# Shaping a minibinder against a Tsarbombavirus HTH binding protein

The target is an HTH binding protein from Tsarbombavirus, and the sequence used here may be a single domain of it.

Target sequence: MFTMTNKKAAKSTATPKRMKKYRMDKGLTIYDLAKRLGVDHSSICNWENGQKYPRRGNLMALEDVLEASYRELFEDLTPEEIVEIDDRRYKRGQA

Starting minibinder, 89 residues: SEMEEALRRFRREQERDFREMMESKEKTLERFYNFYKAQGYSDEEIKELMEDLEEYHERMVENFREAQQKDYDDFYEEQLRKARRRRNQ

This is the structural model for those sequences.
């Protein structure tokens, strides 16, 4: 188990918002979600990593598309969930 | 007035959301600490990781409050337009 590089990885994506998991569970790419909301894909990125918080109108649209409340969407992912999501990306090529 | 009451209600909801967000952040910090301990990180590694996480949380809190202020300003302008329309029948 190699852990030295995880320290910086944890900082760079430290606590992604739960909306990321909801989006991935629905099989939507960042571009799919951006298209449905009529926003730029960078907005989705910034919301998922906590660099920005959506304004009320976009927040309501997120709730509708992802079928979850804003309180759920903007909870921090647990460290276990972050590991699980990283594992999904690693295993995508093995389908 | 109706406008003043609407603004107070809006701000009360924002303060509730902020309080809940801060409580959630405290729990997140505790959960990451326990996770790092369970993964076998050294005390020094954990100290650095937690310091980085706290900096991240501080920036997120600032961004959240900025969004709240912008939403309040928009709501205030919406309330002014509604009040103006009621007078301009």
């Amino acid at each position: 188990m190699f852990t030295m590089t995880n320290k910086k990885a944890a900082k760079s994506t430290a606590t992604p918002k739960r909306m990321k998991k909801y989006r991935m569970d629905k099989g939507l790419t960042i571009y799919d979600l951006a298209k449905r909301l009529g926003v730029d894909h960078s907005s989705i990125c910034n919301w998922e990593n906590g660099q920005k918080y959506p304004r009320r109108g976009n927040l309501m649209a997120l709730e509708d598309v992802l079928e979850a409340s804003y309180r759920e969407l903007f909870e921090d992912l647990t460290p276990e969930e972050i590991v699980e999501i990283d594992d999904r990306r690693y295993k995508r090529g093995q389908a | 007035s109706e406008m003043e009451e609407a603004l107070r209600r809006f701000r009360r909801e924002q303060e509730r959301d902020f309080r809940e967000m801060m409580e959630s952040k405290e729990k997140t910090l505790e959960r990451f600490y326990n996770f790092y301990k369970a993964q076998g990180y050294s005390d020094e590694e954990i100290k650095e990781l937690m310091e980085d996480l706290e900096e991240y949380h501080e920036r997120m809190v600032e961004n959240f409050r900025e969004a709240q202020q912008k939403d309040y300003d928009d709501f205030y302008e919406e309330q002014l337009r509604k009040a103006r329309r009621r007078r301009n029948q």

The site is built largely from loops. It includes the target's T13 to K17 segment, the stretch from N49 to R56, and a region running from Y70 to I82. Binder helix 1 lies mainly along that last region, while helix 2 crosses the other two.

All structures and outcomes here come from computation, and none has been measured. Every replacement is made in the binder, and each trial is compared with the working design, the best one so far.

## Trial 1: F35Y/K70A

Binder F35, in helix 1, rests against target P79 and E80. Binder K70, in helix 2, lies against target R55 and hydrogen-bonds to it through the backbone. Predicted affinity increases, and both replacements enter the working design.

The new residues keep the same contacts, which leaves the gain unexplained. Removing a positive charge beside an arginine may help, but neither replacement can be credited alone.

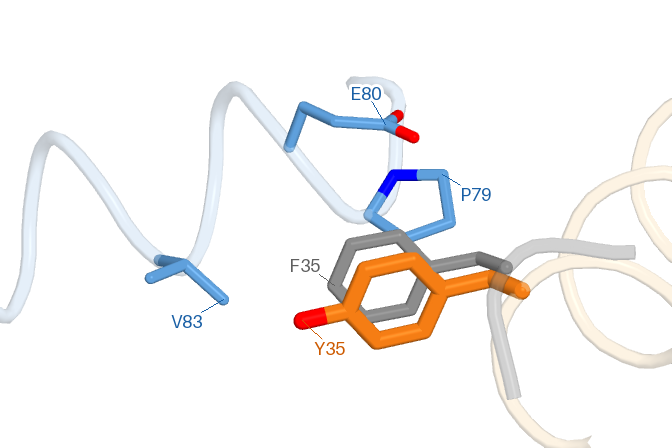
F35Y beside target P79, E80 and V83, with the old side chain gray, the new one orange and target residues blue. Here and below, any dashes link polar atoms that lie close in one sampled model; the text follows the consensus of the predictions, so the two can differ.

## Trial 2: N63A

In helix 2, N63 touches target Q51 and hydrogen-bonds to its backbone. The alanine variant comes out ahead in the prediction and is carried forward.

A63 sits against target K52, and binder M60 gains contact with target T15. A smaller side chain may let the helix settle against these loops, outweighing the lost hydrogen bond.

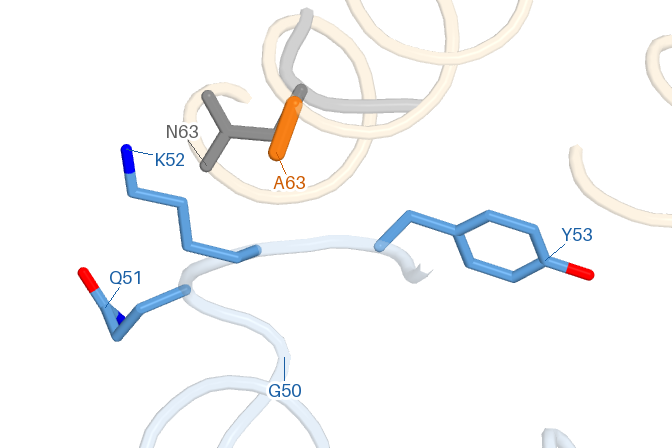
N63A near target G50, Q51, K52 and Y53.

## Trial 3: E20V

Binder E20, in helix 1, forms a salt bridge with target R71. With valine, predicted affinity is about the same, so E20 stays.

V20 still touches the arginine, while binder M60 loses target T15. Nonpolar contact may compensate for the missing charge pair.

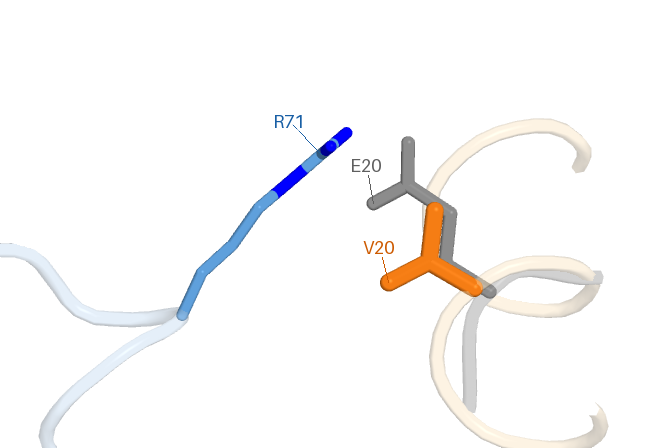
E20V beside target R71.

## Trial 4: E44M

E44, in helix 2, has no consistent contact with the target. The prediction hardly moves, and the working design is unchanged. Methionine finds no lasting partner either, which probably explains why trading a charge for a hydrophobic group matters so little.

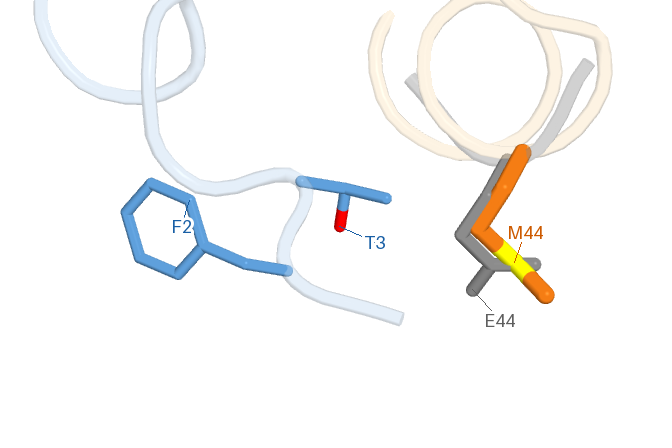
E44M with target F2 and T3.

## Trial 5: D17Q/F32Y

Both positions are in helix 1. D17 touches and hydrogen-bonds to target Y70, while F32 nestles among target T15, P79 and I82. The pair comes out level in the prediction and is not kept.

Q17 still touches target Y70, without the hydrogen bond. Y32 gives up target I82 but hydrogen-bonds to the backbone of target L77, and binder M60 loses target T15. These gains and losses may cancel.

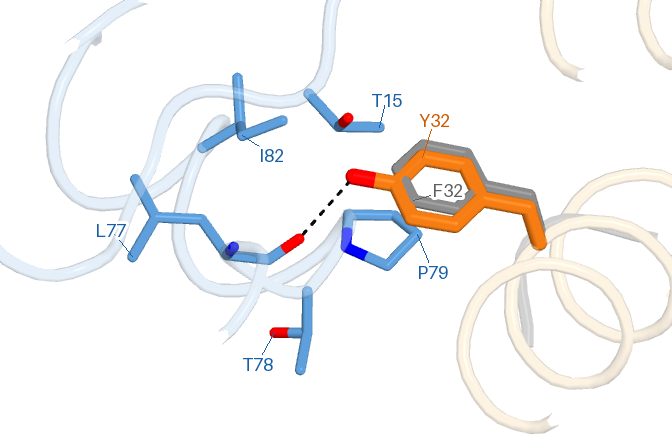
F32Y among target T15, L77, P79 and I82.

## Trial 6: Y56Q

Y56, in helix 2, touches target A14 and hydrogen-bonds to target Q51 and the backbone of target N49. Glutamine is expected neither to help nor to hurt, so tyrosine remains.

Q56 stays against target A14 and bonds to the backbone of target T15, while binder M60 shifts from target T15 to Y53. The loops seem to offer interchangeable polar partners.

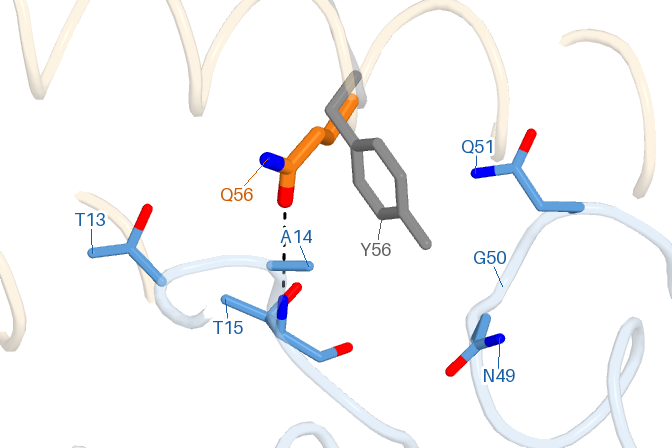
Y56Q near target A14, T15, N49 and Q51.

## Trial 7: R31F

Binder R31, in helix 1, lies along target T78 and P79. Predicted affinity falls, and the replacement is dropped.

F31 reaches only target T78, and binder M60 loses target T15, although that loss also occurs in neutral trials. A flexible arginine probably follows this surface better than a rigid ring, and its charge may suit the acidic residues nearby.

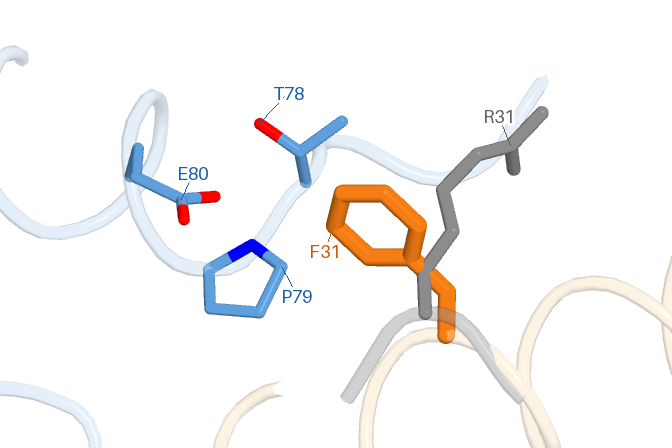
R31F beside target T78, P79 and E80.

## Trial 8: S42M/E48Q

S42, in the binder's loop, has no stable target partner, whereas E48 in helix 2 pairs with the charge of target K8. Predicted affinity holds steady, and neither replacement is adopted.

Neither new residue holds a contact, suggesting that this salt bridge contributes little.

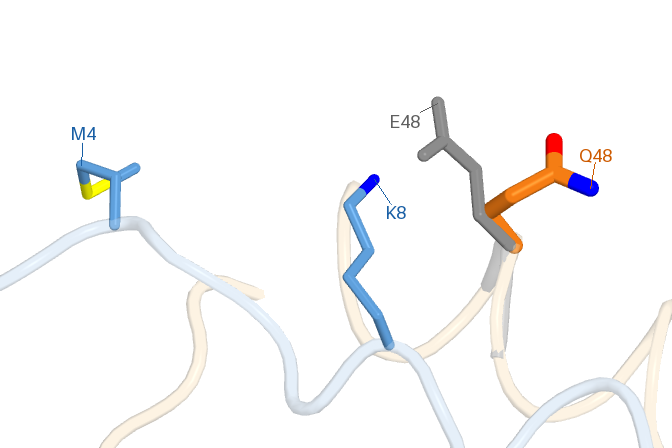
E48Q with target M4 and K8.

## Trial 9: D52E

In helix 2, D52 leans on target T13. The longer acid makes no clear difference to the prediction, so D52 stays.

E52 touches the same threonine, while binder M60 loses target T15. With its charge and partner unchanged, the side chain apparently gains nothing from extra reach.

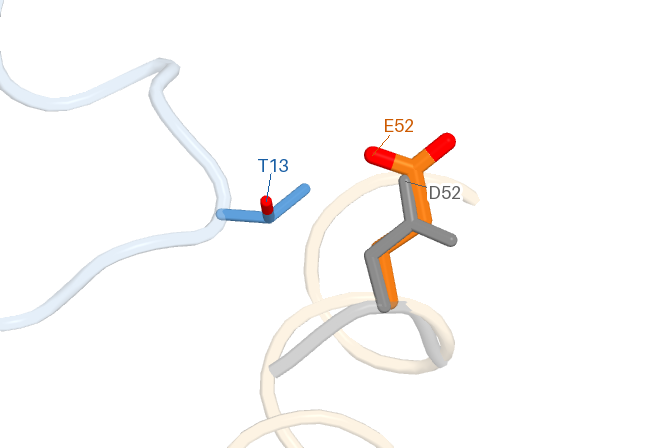
D52E beside target T13.

## Trial 10: E20R/F32I

Binder E20 pairs with target R71, and binder F32 contacts target T15, P79 and I82. This variant is a far poorer predicted binder and is discarded.

R20 puts a positive charge against target R71, and I32 only grazes target T15 and P79. Binder M60 also loses target T15, and binder D71 no longer rests against target R55. Charge repulsion and the loss of the aromatic ring are both plausible causes, but their shares cannot be separated.

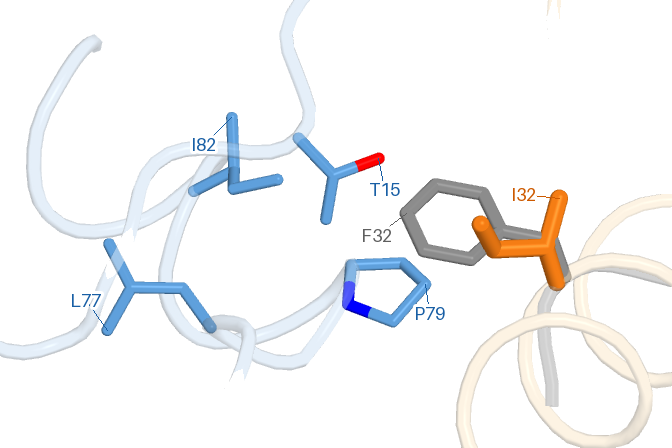
F32I among target T15, L77, P79 and I82.

## Trial 11: M60F

M60, in helix 2, touches target T15, K17 and G50. Predicted affinity rises, and F60 joins the working design.

The ring leaves target T15, keeps K17 and G50, and reaches target Y53 and F74. Its broad nonpolar face probably fills the space beside these aromatic residues better than methionine does.

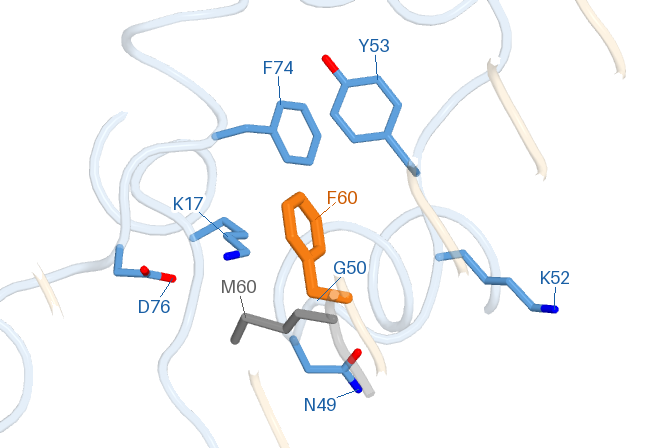
M60F among target K17, G50, Y53 and F74.

## Trial 12: F60D

Aspartate now replaces the ring lying against target K17, G50, Y53 and F74. It comes out behind in the prediction, so F60 stays.

D60 forms a salt bridge with target K17, touches target G50 and Y53, and hydrogen-bonds to the latter. However, it loses target F74 and sits near the like charge of target D76. Elsewhere, binder D17 loses target Y70, and binder D71 loses its bond to the target R56 backbone. The new polar contacts apparently cannot repay these costs.

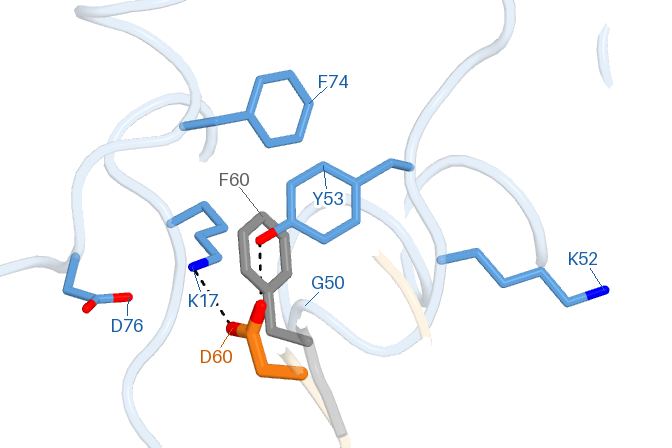
F60D among target K17, Y53, F74 and D76.

## Trial 13: Y56Q

With F60 in place, binder Y56 touches target T13 and A14 and bonds to the backbone of target N49. Predicted affinity is again essentially unchanged, and Y56 is retained.

Q56 hydrogen-bonds to target S12 and T15, including the threonine's backbone. These bonds may offset the contacts lost with the ring.

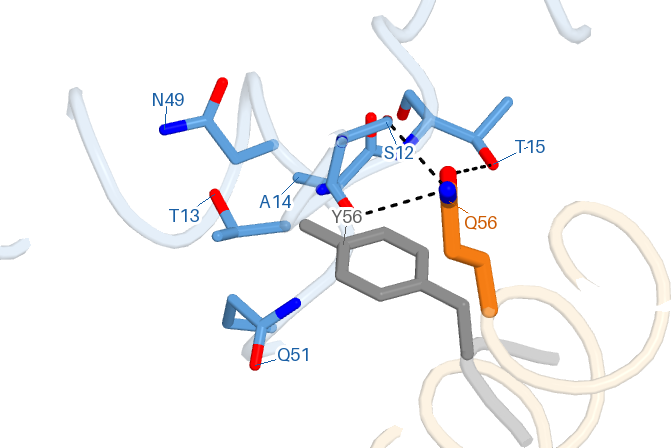
Y56Q near target S12, T13, A14, T15 and N49.

## Trial 14: F32Y

This time tyrosine is the only replacement, at the binder ring that meets target T15, P79 and I82. The prediction is roughly a tie, leaving F32 in place.

Y32 again trades target I82 for a bond to the target L77 backbone. Either aromatic ring seems to serve, which fits the poor contact made by isoleucine without proving that it caused the drop in trial 10.

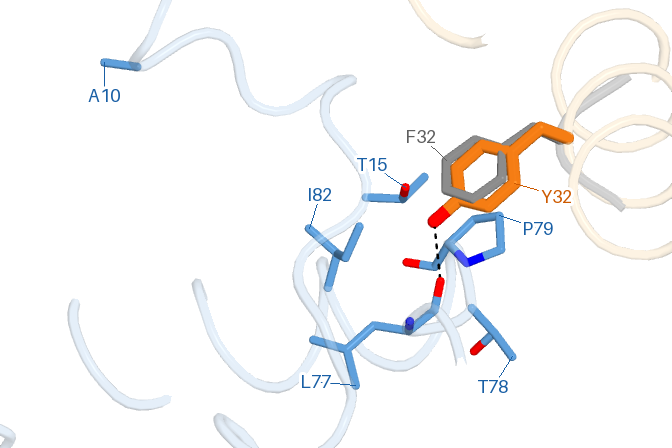
F32Y with target T15, L77, P79 and I82.

## Trial 15: Q39R/A70D

Q39, in helix 1, touches target K7, while binder A70 meets target R55 and bonds to it through the backbone. Predicted affinity scarcely changes, and the pair is set aside.

R39 has no persistent contact, and D70 behaves like alanine, forming no salt bridge. Lysine, alanine and aspartate all keep the backbone bond, so it appears independent of the side chain.

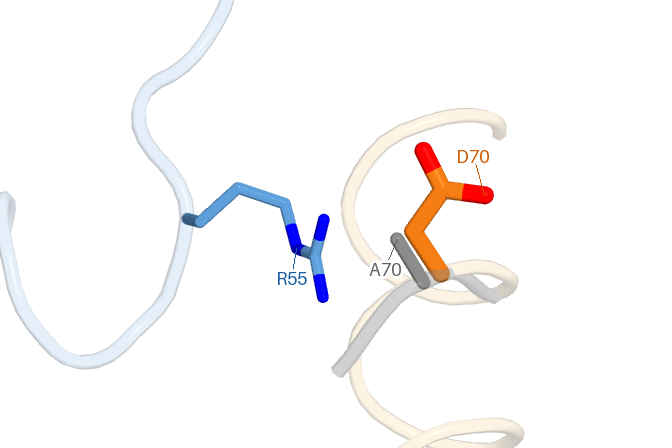
A70D beside target R55.

## Trial 16: T28S/E55R

In helix 1, T28 touches and hydrogen-bonds to target D76, while E55 in helix 2 has no regular partner. The variant is a comparable predicted binder, and the working design stands.

S28 preserves both interactions, and the new arginine remains unengaged. The hydroxyl probably suffices at binder position 28, without threonine's methyl group.

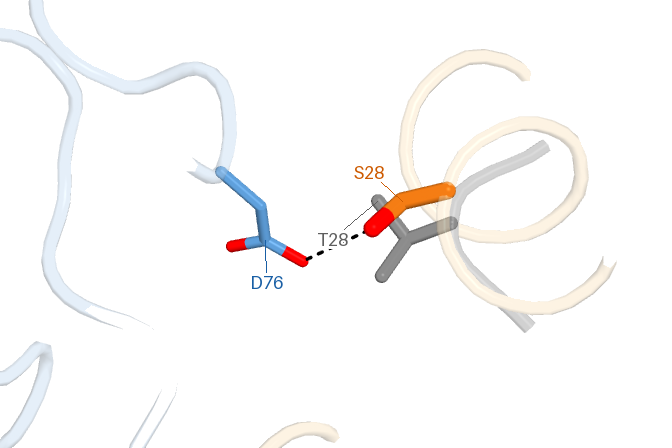
T28S beside target D76.

## Trial 17: F10L

Binder F10, in helix 1, only brushes target R56. Leucine leaves predicted affinity about where it was and is not kept. It makes no steady contact, suggesting that this position is peripheral.

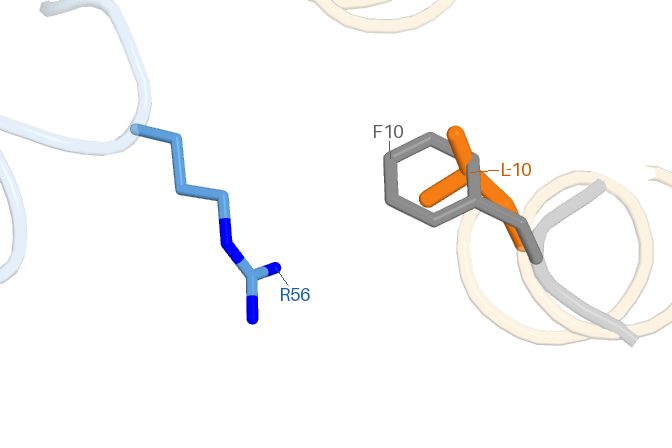
F10L near target R56.

## Trial 18: E20D

This replacement shortens the binder acid that pairs with target R71. The prediction shows no appreciable change, so E20 remains.

D20 keeps the salt bridge. Since valine is also tolerated, that bridge seems dispensable at either length.

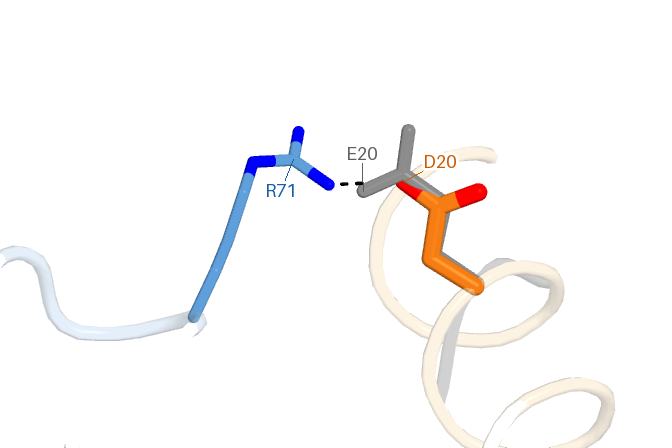
E20D beside target R71.

## The final design

The best design overall carries F35Y/M60F/N63A/K70A. It comes out far ahead of the starting design in the prediction, and its interface is modelled with confidence.

Final sequence: SEMEEALRRFRREQERDFREMMESKEKTLERFYNYYKAQGYSDEEIKELMEDLEEYHERFVEAFREAQQADYDDFYEEQLRKARRRRNQ

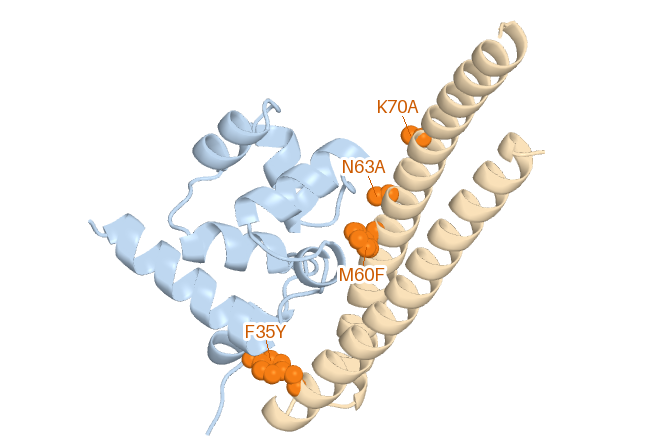
The whole final complex, with the target pale blue, the binder pale orange and the side chains that differ from the start as orange spheres.

## What this target wants from a binder

On helix 2, the predictions favor phenylalanine at position 60, against target K17, G50, Y53 and F74, and a small alanine at 63, beside target K52. Binder F64 and A67 also cover target Y53, and binder D71 and D74 pair with target R55, although these positions are untested.

On helix 1, they favor arginine at 31 and an aromatic ring at 32, both against target P79. Serine or threonine at 28 supplies a hydroxyl for target D76. Tyrosine at 35 is supported only together with alanine at 70 on helix 2.

Binder positions 10, 44, 52 and 56 tolerate the replacements tried, and position 20 accepts either acid or valine. The predictions argue against aspartate at 60, phenylalanine at 31 and, most strongly, arginine at 20 combined with isoleucine at 32. Overall, they appear to reward a close fit against the target more than added hydrogen bonds or salt bridges.